Designing a minibinder against an Actinomycetes isochorismatase

Target, isochorismatase from Actinomycetes: MNQALSAKRIRADVAELIGCDPTEIEPEENLTDLGLDSVRTMVLIDRWRAAGAASLEYADLAEQPELAHWTELLTGRAA

Starting binder: SERKRMIKELFKEEAIELWDEIERLSKSPEIRYVARYLREYLENNDPSDKVLLAVYRDYLSFREYVMSQ

Here is the predicted structure of the unmutated complex.
């Protein structure tokens, strides 16, 4: 109940859509600059909603488009 | 400030119309879905300045892509 997704899954999903190796993404790197546009972001949102993040919205991700922020948001951290 | 808030509202209204345009122009089901989602999100929410900038930045890219096909 505390987590719908894992940090490893989130990194892998993002890397897949950008088209890079997961290890190439720095945690605080701007994902928009790496090529993650709104279309690809909505693909992630749909996947992650299906995986348990049912209330995830575009704004939650777009506010700070960084892997570190997204991982903290999605893993719940004590949520 | 009040002026900043007013400018943000105009920017939001413009973004709604711009993404409606992308939905009408695009033949890609994926882009049409995203454009519809963003328009509806903007209509029903009060996005931050960062979110509005991201939406606007993507609009410019997608419009260029659609027009260059």
């Amino acid at each position: 109940m505390n987590q719908a997704l894992s940090a490893k899954r989130i990194r892998a999903d993002v890397a897949e859509l950008i088209g890079c190796d997961p290890t190439e993404i720095e945690p605080e790197e701007n994902l928009t600059d790496l090529g993650l546009d709104s279309v690809r972001t909505m693909v992630l949102i749909d996947r992650w909603r299906a995986a348990g993040a049912a209330s995830l919205e575009y704004a939650d991700l777009a506010e700070q488009p960084e892997l570190a922020h997204w991982t903290e948001l999605l893993t719940g951290r004590a949520a | 400030s009040e002026r900043k808030r007013m400018i943000k509202e105009l920017f939001k209204e413009e973004a709604i119309e711009l993404w409606d345009e992308i939905e009408r122009l695009s033949k890609s089901p994926e882009i049409r879905y995203v454009a519809r989602y963003l328009r509806e999100y903007l209509e029903n929410n009060d996005p931050s300045d960062k979110v509005l900038l991201a939406v606007y930045r993507d609009y410019l890219s997608f419009r260029e892509y659609v027009m260059s096909q």

Every structure and binding change below is computed, not measured, and reflects how a model judges each variant's interface.

1. Binder R57, in helix 3, lies against target T32 and forms a salt bridge with target D33. What does the swap R57→L do? Prediction: The effect is negative, and the starting design remains the template, the best design so far on which each variant is built. The model cannot place this variant with confidence. Leucine is shorter and uncharged, so it probably leaves this polar edge of the target without a suitable partner.

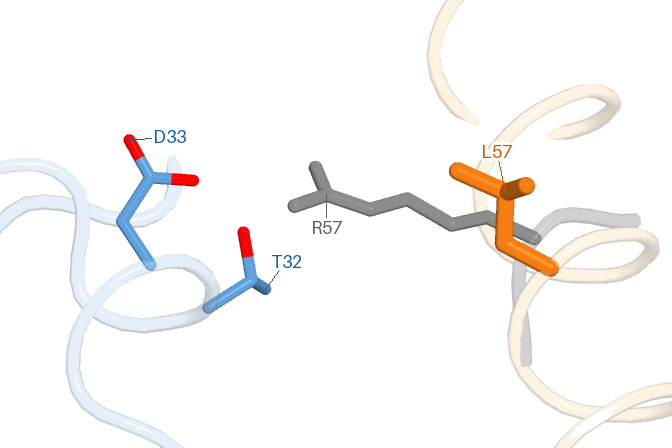
R57→L near target T32 and D33, with the old side chain in gray, the new one in orange and target residues in blue. Here and below, any dashes link polar atoms that lie close in one sampled model; a bond that most other predictions lack is treated as absent in the text.

2. Binder D58, in helix 3, touches target D37 and S38 and hydrogen-bonds to both the side chain and backbone of S38. How does D58→Q fare? Prediction: The effect is positive, and this variant becomes the template. Q58 keeps those contacts, while binder E30 now meets target V39. A neutral amide may help by preserving the hydrogen bonds without putting a negative charge beside target D37.

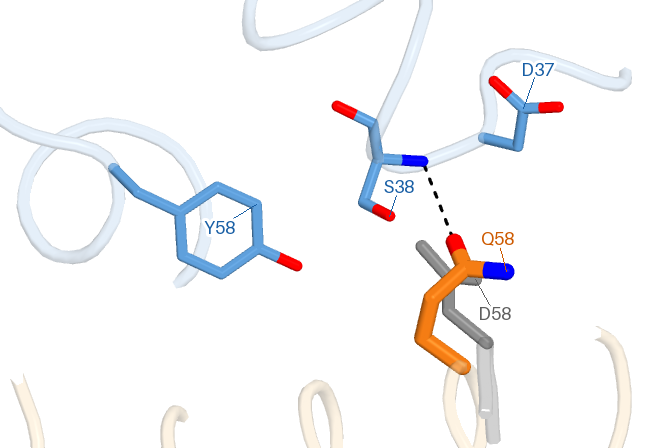
D58→Q with target D37, S38 and Y58.

3. Binder Y41, in helix 2, rests on target A59, while binder A54, in helix 3, only grazes target Y58 and A62. What follows from Y41→F/A54→V? Prediction: This pair has a negative effect and is dropped. No reliable pose emerges. One swap removes a hydroxyl and the other adds branched bulk, but the template's contacts do not reveal which matters.

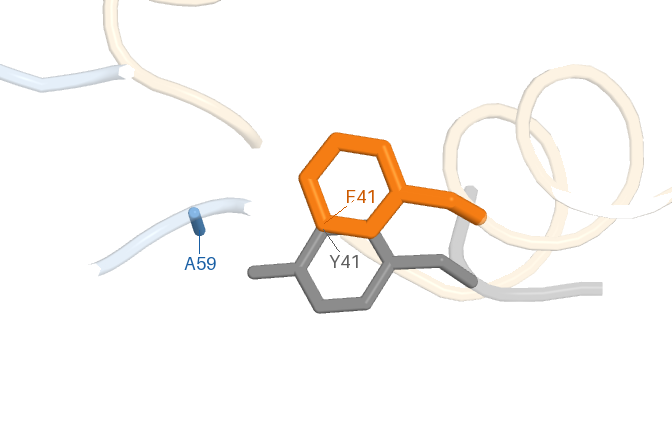
Y41→F beside target A59.

4. In binder helix 2, V34 packs against target S38, V39 and M42. Binder Y37 covers target M42 and Y58 and hydrogen-bonds to target E57 and the Y58 backbone. What happens with V34→T/Y37→K? Prediction: The effect is roughly neutral, so the template stays. T34, similar in shape to valine, keeps the same neighbors, but K37 retains only M42. Binder Y33 trades target M42 for a hydrogen bond to target D46, binder L38 reaches M42, and binder E30 leaves target V39. The gains may offset the losses.

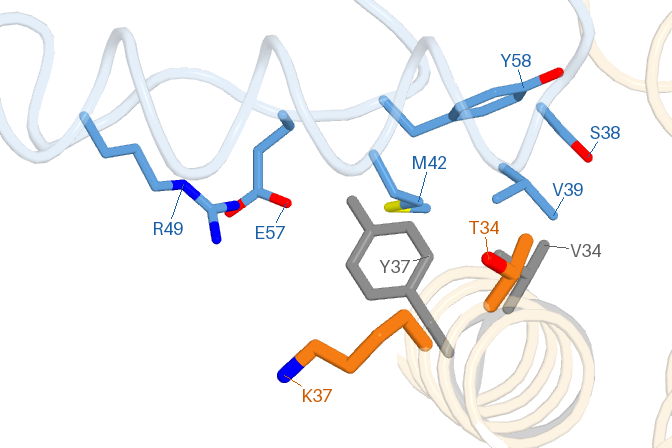
V34→T/Y37→K with target S38, V39, M42, R49, E57 and Y58.

5. Binder A15, in helix 1, has no stable contact with the target, and binder F62, in helix 3, leans on target V39. What is the effect of A15→L/F62→Y? Prediction: It is positive, and both swaps enter the template. L15 remains off the interface. Y62 touches target D37, S38 and V39 and hydrogen-bonds to D37 and the V39 backbone. Its hydroxyl is a plausible source of the gain, although this pair alone cannot exclude a contribution from L15.

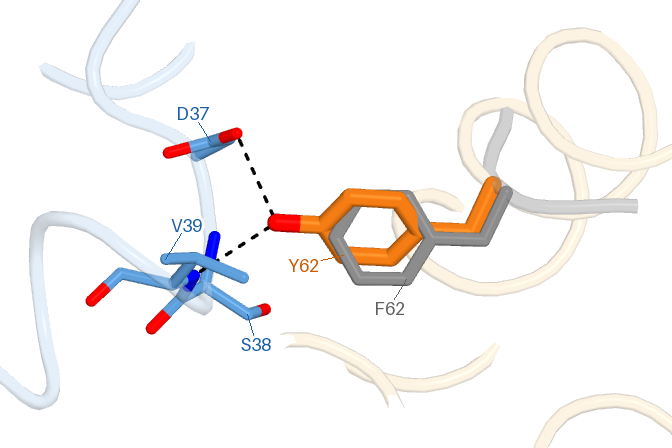
F62→Y with target D37, S38 and V39.

6. Binder A54 just brushes target A62, and binder Q58 sits against target D37 and S38, hydrogen-bonding to S38. How does A54→I/Q58→D compare with the template? Prediction: The pair has a positive effect and is carried forward. I54 reaches target T32, and D58 keeps both hydrogen bonds to S38. Binder L38 gains target S38, binder Y41 gains target Y58, and the backbone of binder S48 bonds to target E63. Binder E30, V34 and V51 lose contact with target V39, S38 and A59, respectively. Since glutamine was favored in variant 2, either I54 outweighs the return to aspartate or the preference at 58 depends on its surroundings.

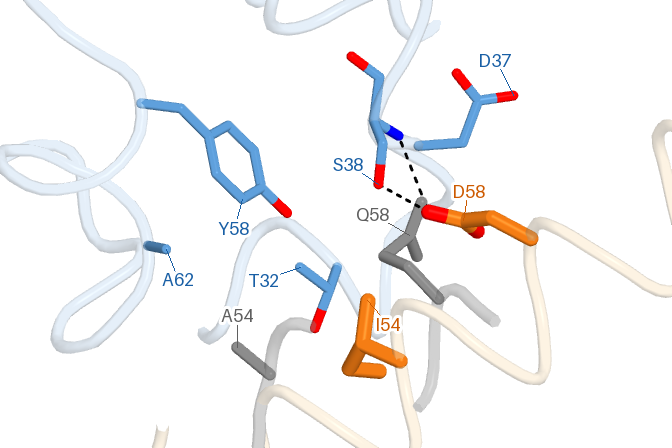
A54→I/Q58→D with target T32, D37, S38, Y58 and A62.

7. Binder V34 now nestles against target V39 and M42, while binder D58 touches target D37 and hydrogen-bonds to target S38. What does V34→Y/D58→N do? Prediction: The effect is strongly negative, and the template stands. The binder's placement becomes uncertain. Tyrosine may be too large for the space valine fills, whereas asparagine is close to aspartate in size, but neither swap is tested alone.

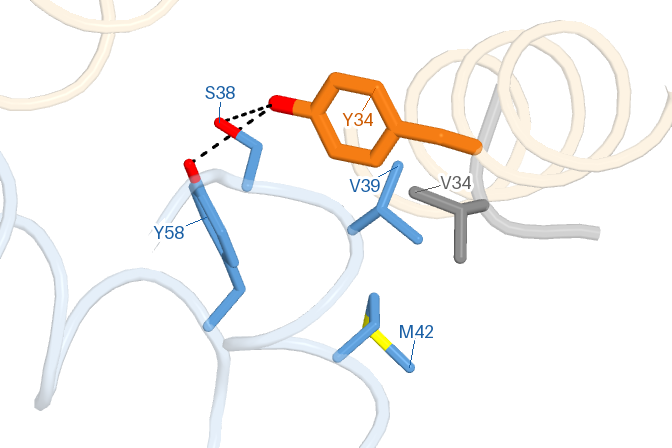
V34→Y with target S38, V39, M42 and Y58.

8. Binder L25, in helix 1, makes no lasting target contact. Binder Y62 lies on target D37 and V39 and hydrogen-bonds to D37. What comes of L25→K/Y62→F? Prediction: A large negative effect results, and neither swap is kept. K25 stays clear of the target. F62 preserves the packing but has no hydroxyl to bond with D37, a likely cost. Lysine at 25 could also disturb the binder's own fold.

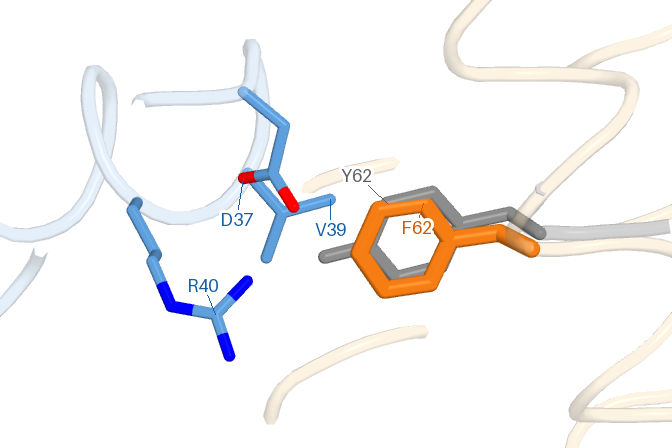
Y62→F with target D37, V39 and R40.

9. Binder Y41 spans target Y58 and A59, and binder I54 rests against target T32. How does Y41→L/I54→E fare? Prediction: The effect is sharply negative, leaving the template unchanged. The model finds no convincing arrangement for the complex. Leucine offers less surface than an aromatic ring, and glutamate replaces a nonpolar contact with a negative charge near an acidic stretch of the target. Either could be responsible.

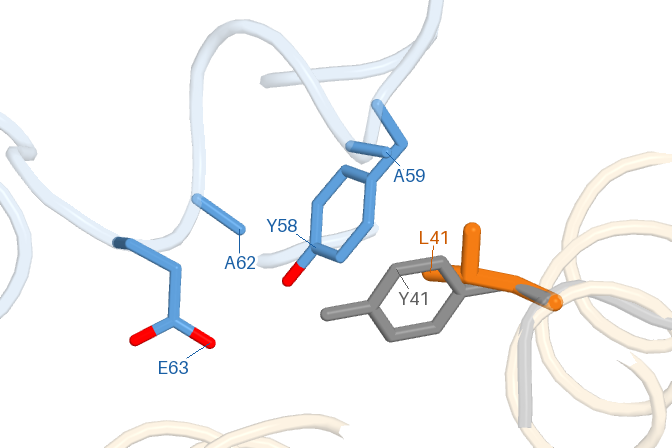
Y41→L, superimposed on the template's pose, with target Y58, A59, A62 and E63.

10. Binder V34 contacts target V39 and M42, and binder R57 now hydrogen-bonds to the backbone of target T32 and L36. What is expected of V34→I/R57→I? Prediction: The pair is rejected, with a strongly negative effect and no trustworthy pose. Isoleucine's side chain cannot make arginine's hydrogen bonds, an explanation consistent with the leucine result in variant 1. The extra carbon at 34 may also crowd the interface.

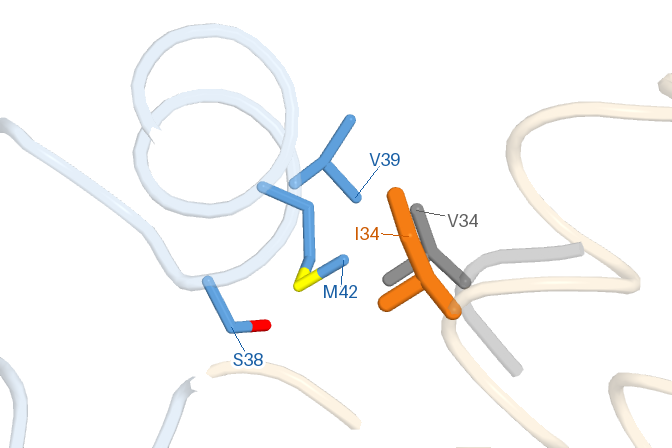
V34→I with target S38, V39 and M42.

11. Binder P47, in the loop between helices 2 and 3, lightly touches target E63, and binder V34 still sits on target V39 and M42. What about V34→I/P47→A? Prediction: Here the effect is heavily negative, and the template is retained. The binding geometry is unresolved. All three variants that enlarge V34 do badly, suggesting limited room, though each carries a second swap. Losing proline could also loosen the loop that presents binder S48 to target E63.

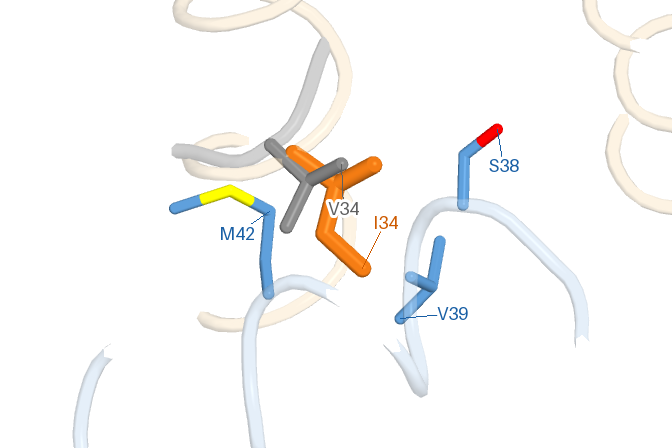
V34→I, overlaid on the template's pose, with target S38, V39 and M42.

12. Binder D58 hydrogen-bonds to target S38, and binder Y62 to target D37 while also touching target V39. What does D58→E/Y62→F bring? Prediction: It brings a large negative effect and is discarded. The variant has no dependable pose. Phenylalanine cannot supply the bond to D37, and the longer glutamate may place its charge awkwardly near that same acid. Length alone is an unlikely explanation, since glutamine fitted at 58 earlier.

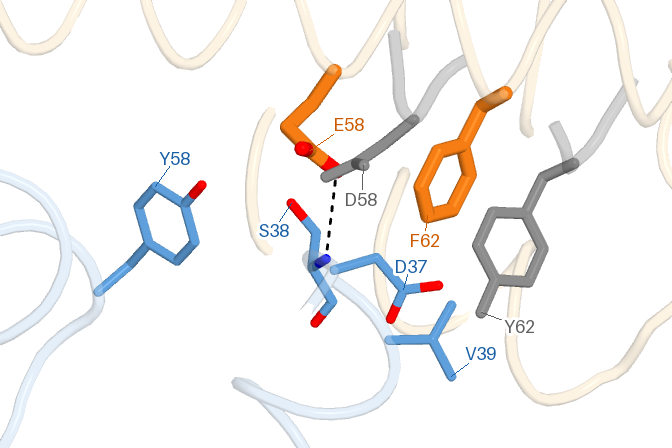
D58→E/Y62→F with target D37, S38, V39 and Y58.

13. In binder helix 2, Y41 lies across target Y58 and A59, while E43 has no consistent target partner. How does Y41→M/E43→K turn out? Prediction: The effect is strongly negative, so the template holds. M41 keeps Y58 but loses A59, and K43 stays off the interface. Binder V34 replaces binder L38 against target S38, and binder K50 gains a hydrogen bond to the target E63 backbone. A flexible methionine may cover this patch less well than tyrosine's broad ring.

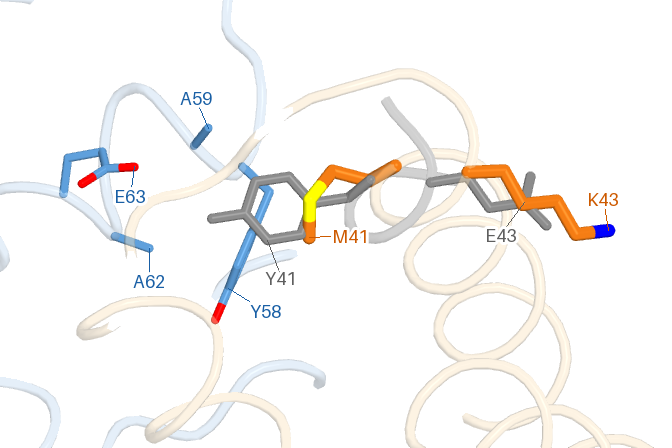
Y41→M/E43→K with target Y58, A59, A62 and E63.

14. Binder Y62 packs against target D37 and V39 and hydrogen-bonds to D37. What does Y62→F do by itself? Prediction: The effect is negative and large, and tyrosine stays. F62 touches the same two residues without the hydrogen bond, while target S38 exchanges binder L38 for binder V34. This single swap isolates the hydroxyl, whose bond to D37 is the likely reason tyrosine is preferred. Its loss could also account for much of the decline in variants 8 and 12.

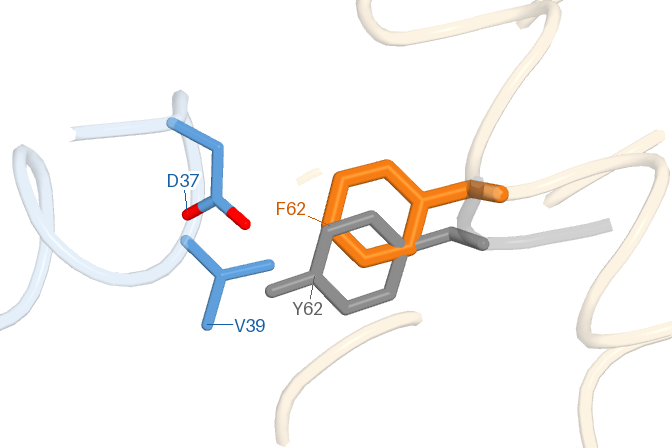
Y62→F beside target D37 and V39.

15. Neither binder E43, in helix 2, nor binder S61, in helix 3, is in regular contact with the target. What follows from E43→K/S61→R? Prediction: A positive effect makes this the new template. K43 still touches nothing steadily, whereas R61 forms a salt bridge with target D37, despite lying near the similarly charged target R40. The bridge may help, as may the added positive charge facing an acidic target, but the swaps are not separated. The presence of K43 here also points toward Y41→M as the trouble in variant 13.

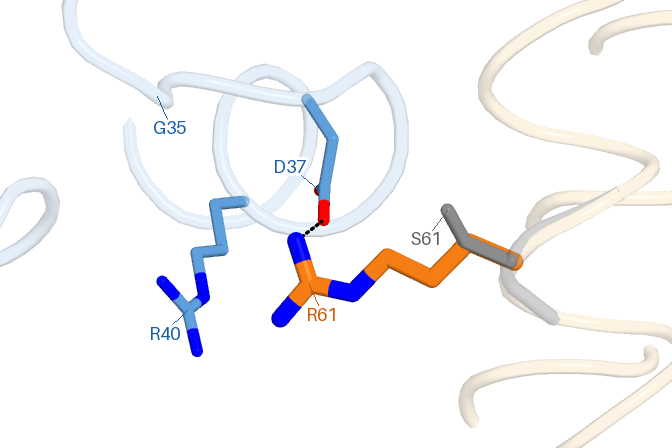
S61→R with target G35, D37 and R40.

16. Binder Y37 packs against target M42 and Y58 and hydrogen-bonds to target E57 and the Y58 backbone. Its neighbor, binder L38, touches target S38 and Y58. What happens with Y37→L/L38→A? Prediction: The effect is severely negative, and both swaps are left behind. The model cannot settle on a pose. Shrinking both residues probably uncovers target Y58. Variant 4 lost tyrosine's hydrogen bonds with little net change, so the combined loss of packing may matter more.

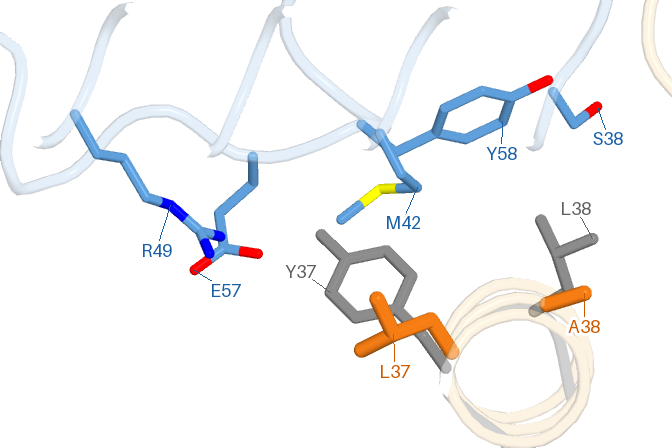
Y37→L/L38→A, laid over the template's pose, with target S38, M42, R49, E57 and Y58.

17. In binder helix 2, E30 only skims target V39 and V43, and I31 has no persistent target contact. How does E30→Q/I31→L fare? Prediction: The effect is positive, and both swaps join the template. Q30 brushes V43 and L31 brushes V39. Such faint contacts do not explain the gain, though removing a charge beside two valines or improving the helix might contribute.

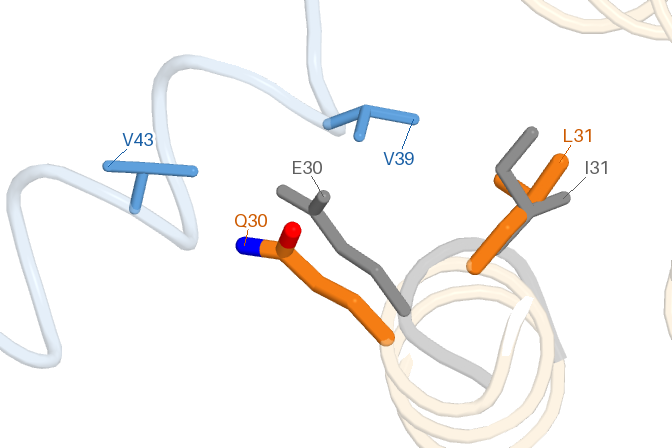
E30→Q/I31→L with target V39 and V43.

Variant 17 is the best design overall, with a confidently modelled interface and a predicted effect that is strongly positive relative to the start. It carries A15→L/E30→Q/I31→L/E43→K/A54→I/S61→R/F62→Y, with position 58 back at its original aspartate.

Final binder: SERKRMIKELFKEELIELWDEIERLSKSPQLRYVARYLREYLKNNDPSDKVLLIVYRDYLRYREYVMSQ

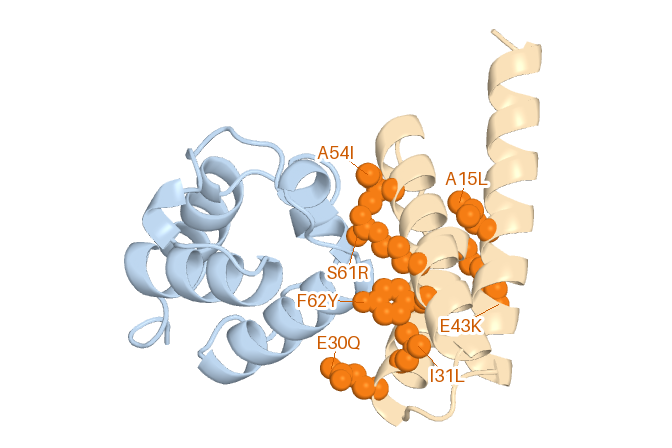
The whole final complex, with the target in pale blue, the binder in pale orange and side chains that differ from the start as orange spheres.

What does this target want from a binder? Around target D37 and S38, the predictions favor hydrogen-bonding side chains. The clearest case is binder Y62, whose ring covers target V39 while its hydroxyl bonds to D37. Binder position 58 needs to engage S38, as aspartate and glutamine both do. Nearby, binder R57 reaches the backbone of target T32 and L36, and binder I54 packs on T32. Arginine at binder position 61 belongs to a favored pair, although its salt bridge is not among the final model's main contacts.

Across target V39, M42, Y58 and A59, the predictions favor close nonpolar packing from binder Y33, a compact V34, Y37, L38 and Y41. Threonine at 34 with lysine at 37 is tolerated in an earlier template. At the edge, binder S48 hydrogen-bonds to target E63, and binder V51 lies against target A62 and E63.

Single swaps argue against phenylalanine at binder position 62 and leucine at 57. Paired swaps, where the cause is less certain, argue against enlarging 34, replacing Y41, shrinking 37 and 38 together, putting glutamate at 54, or using asparagine or glutamate at 58.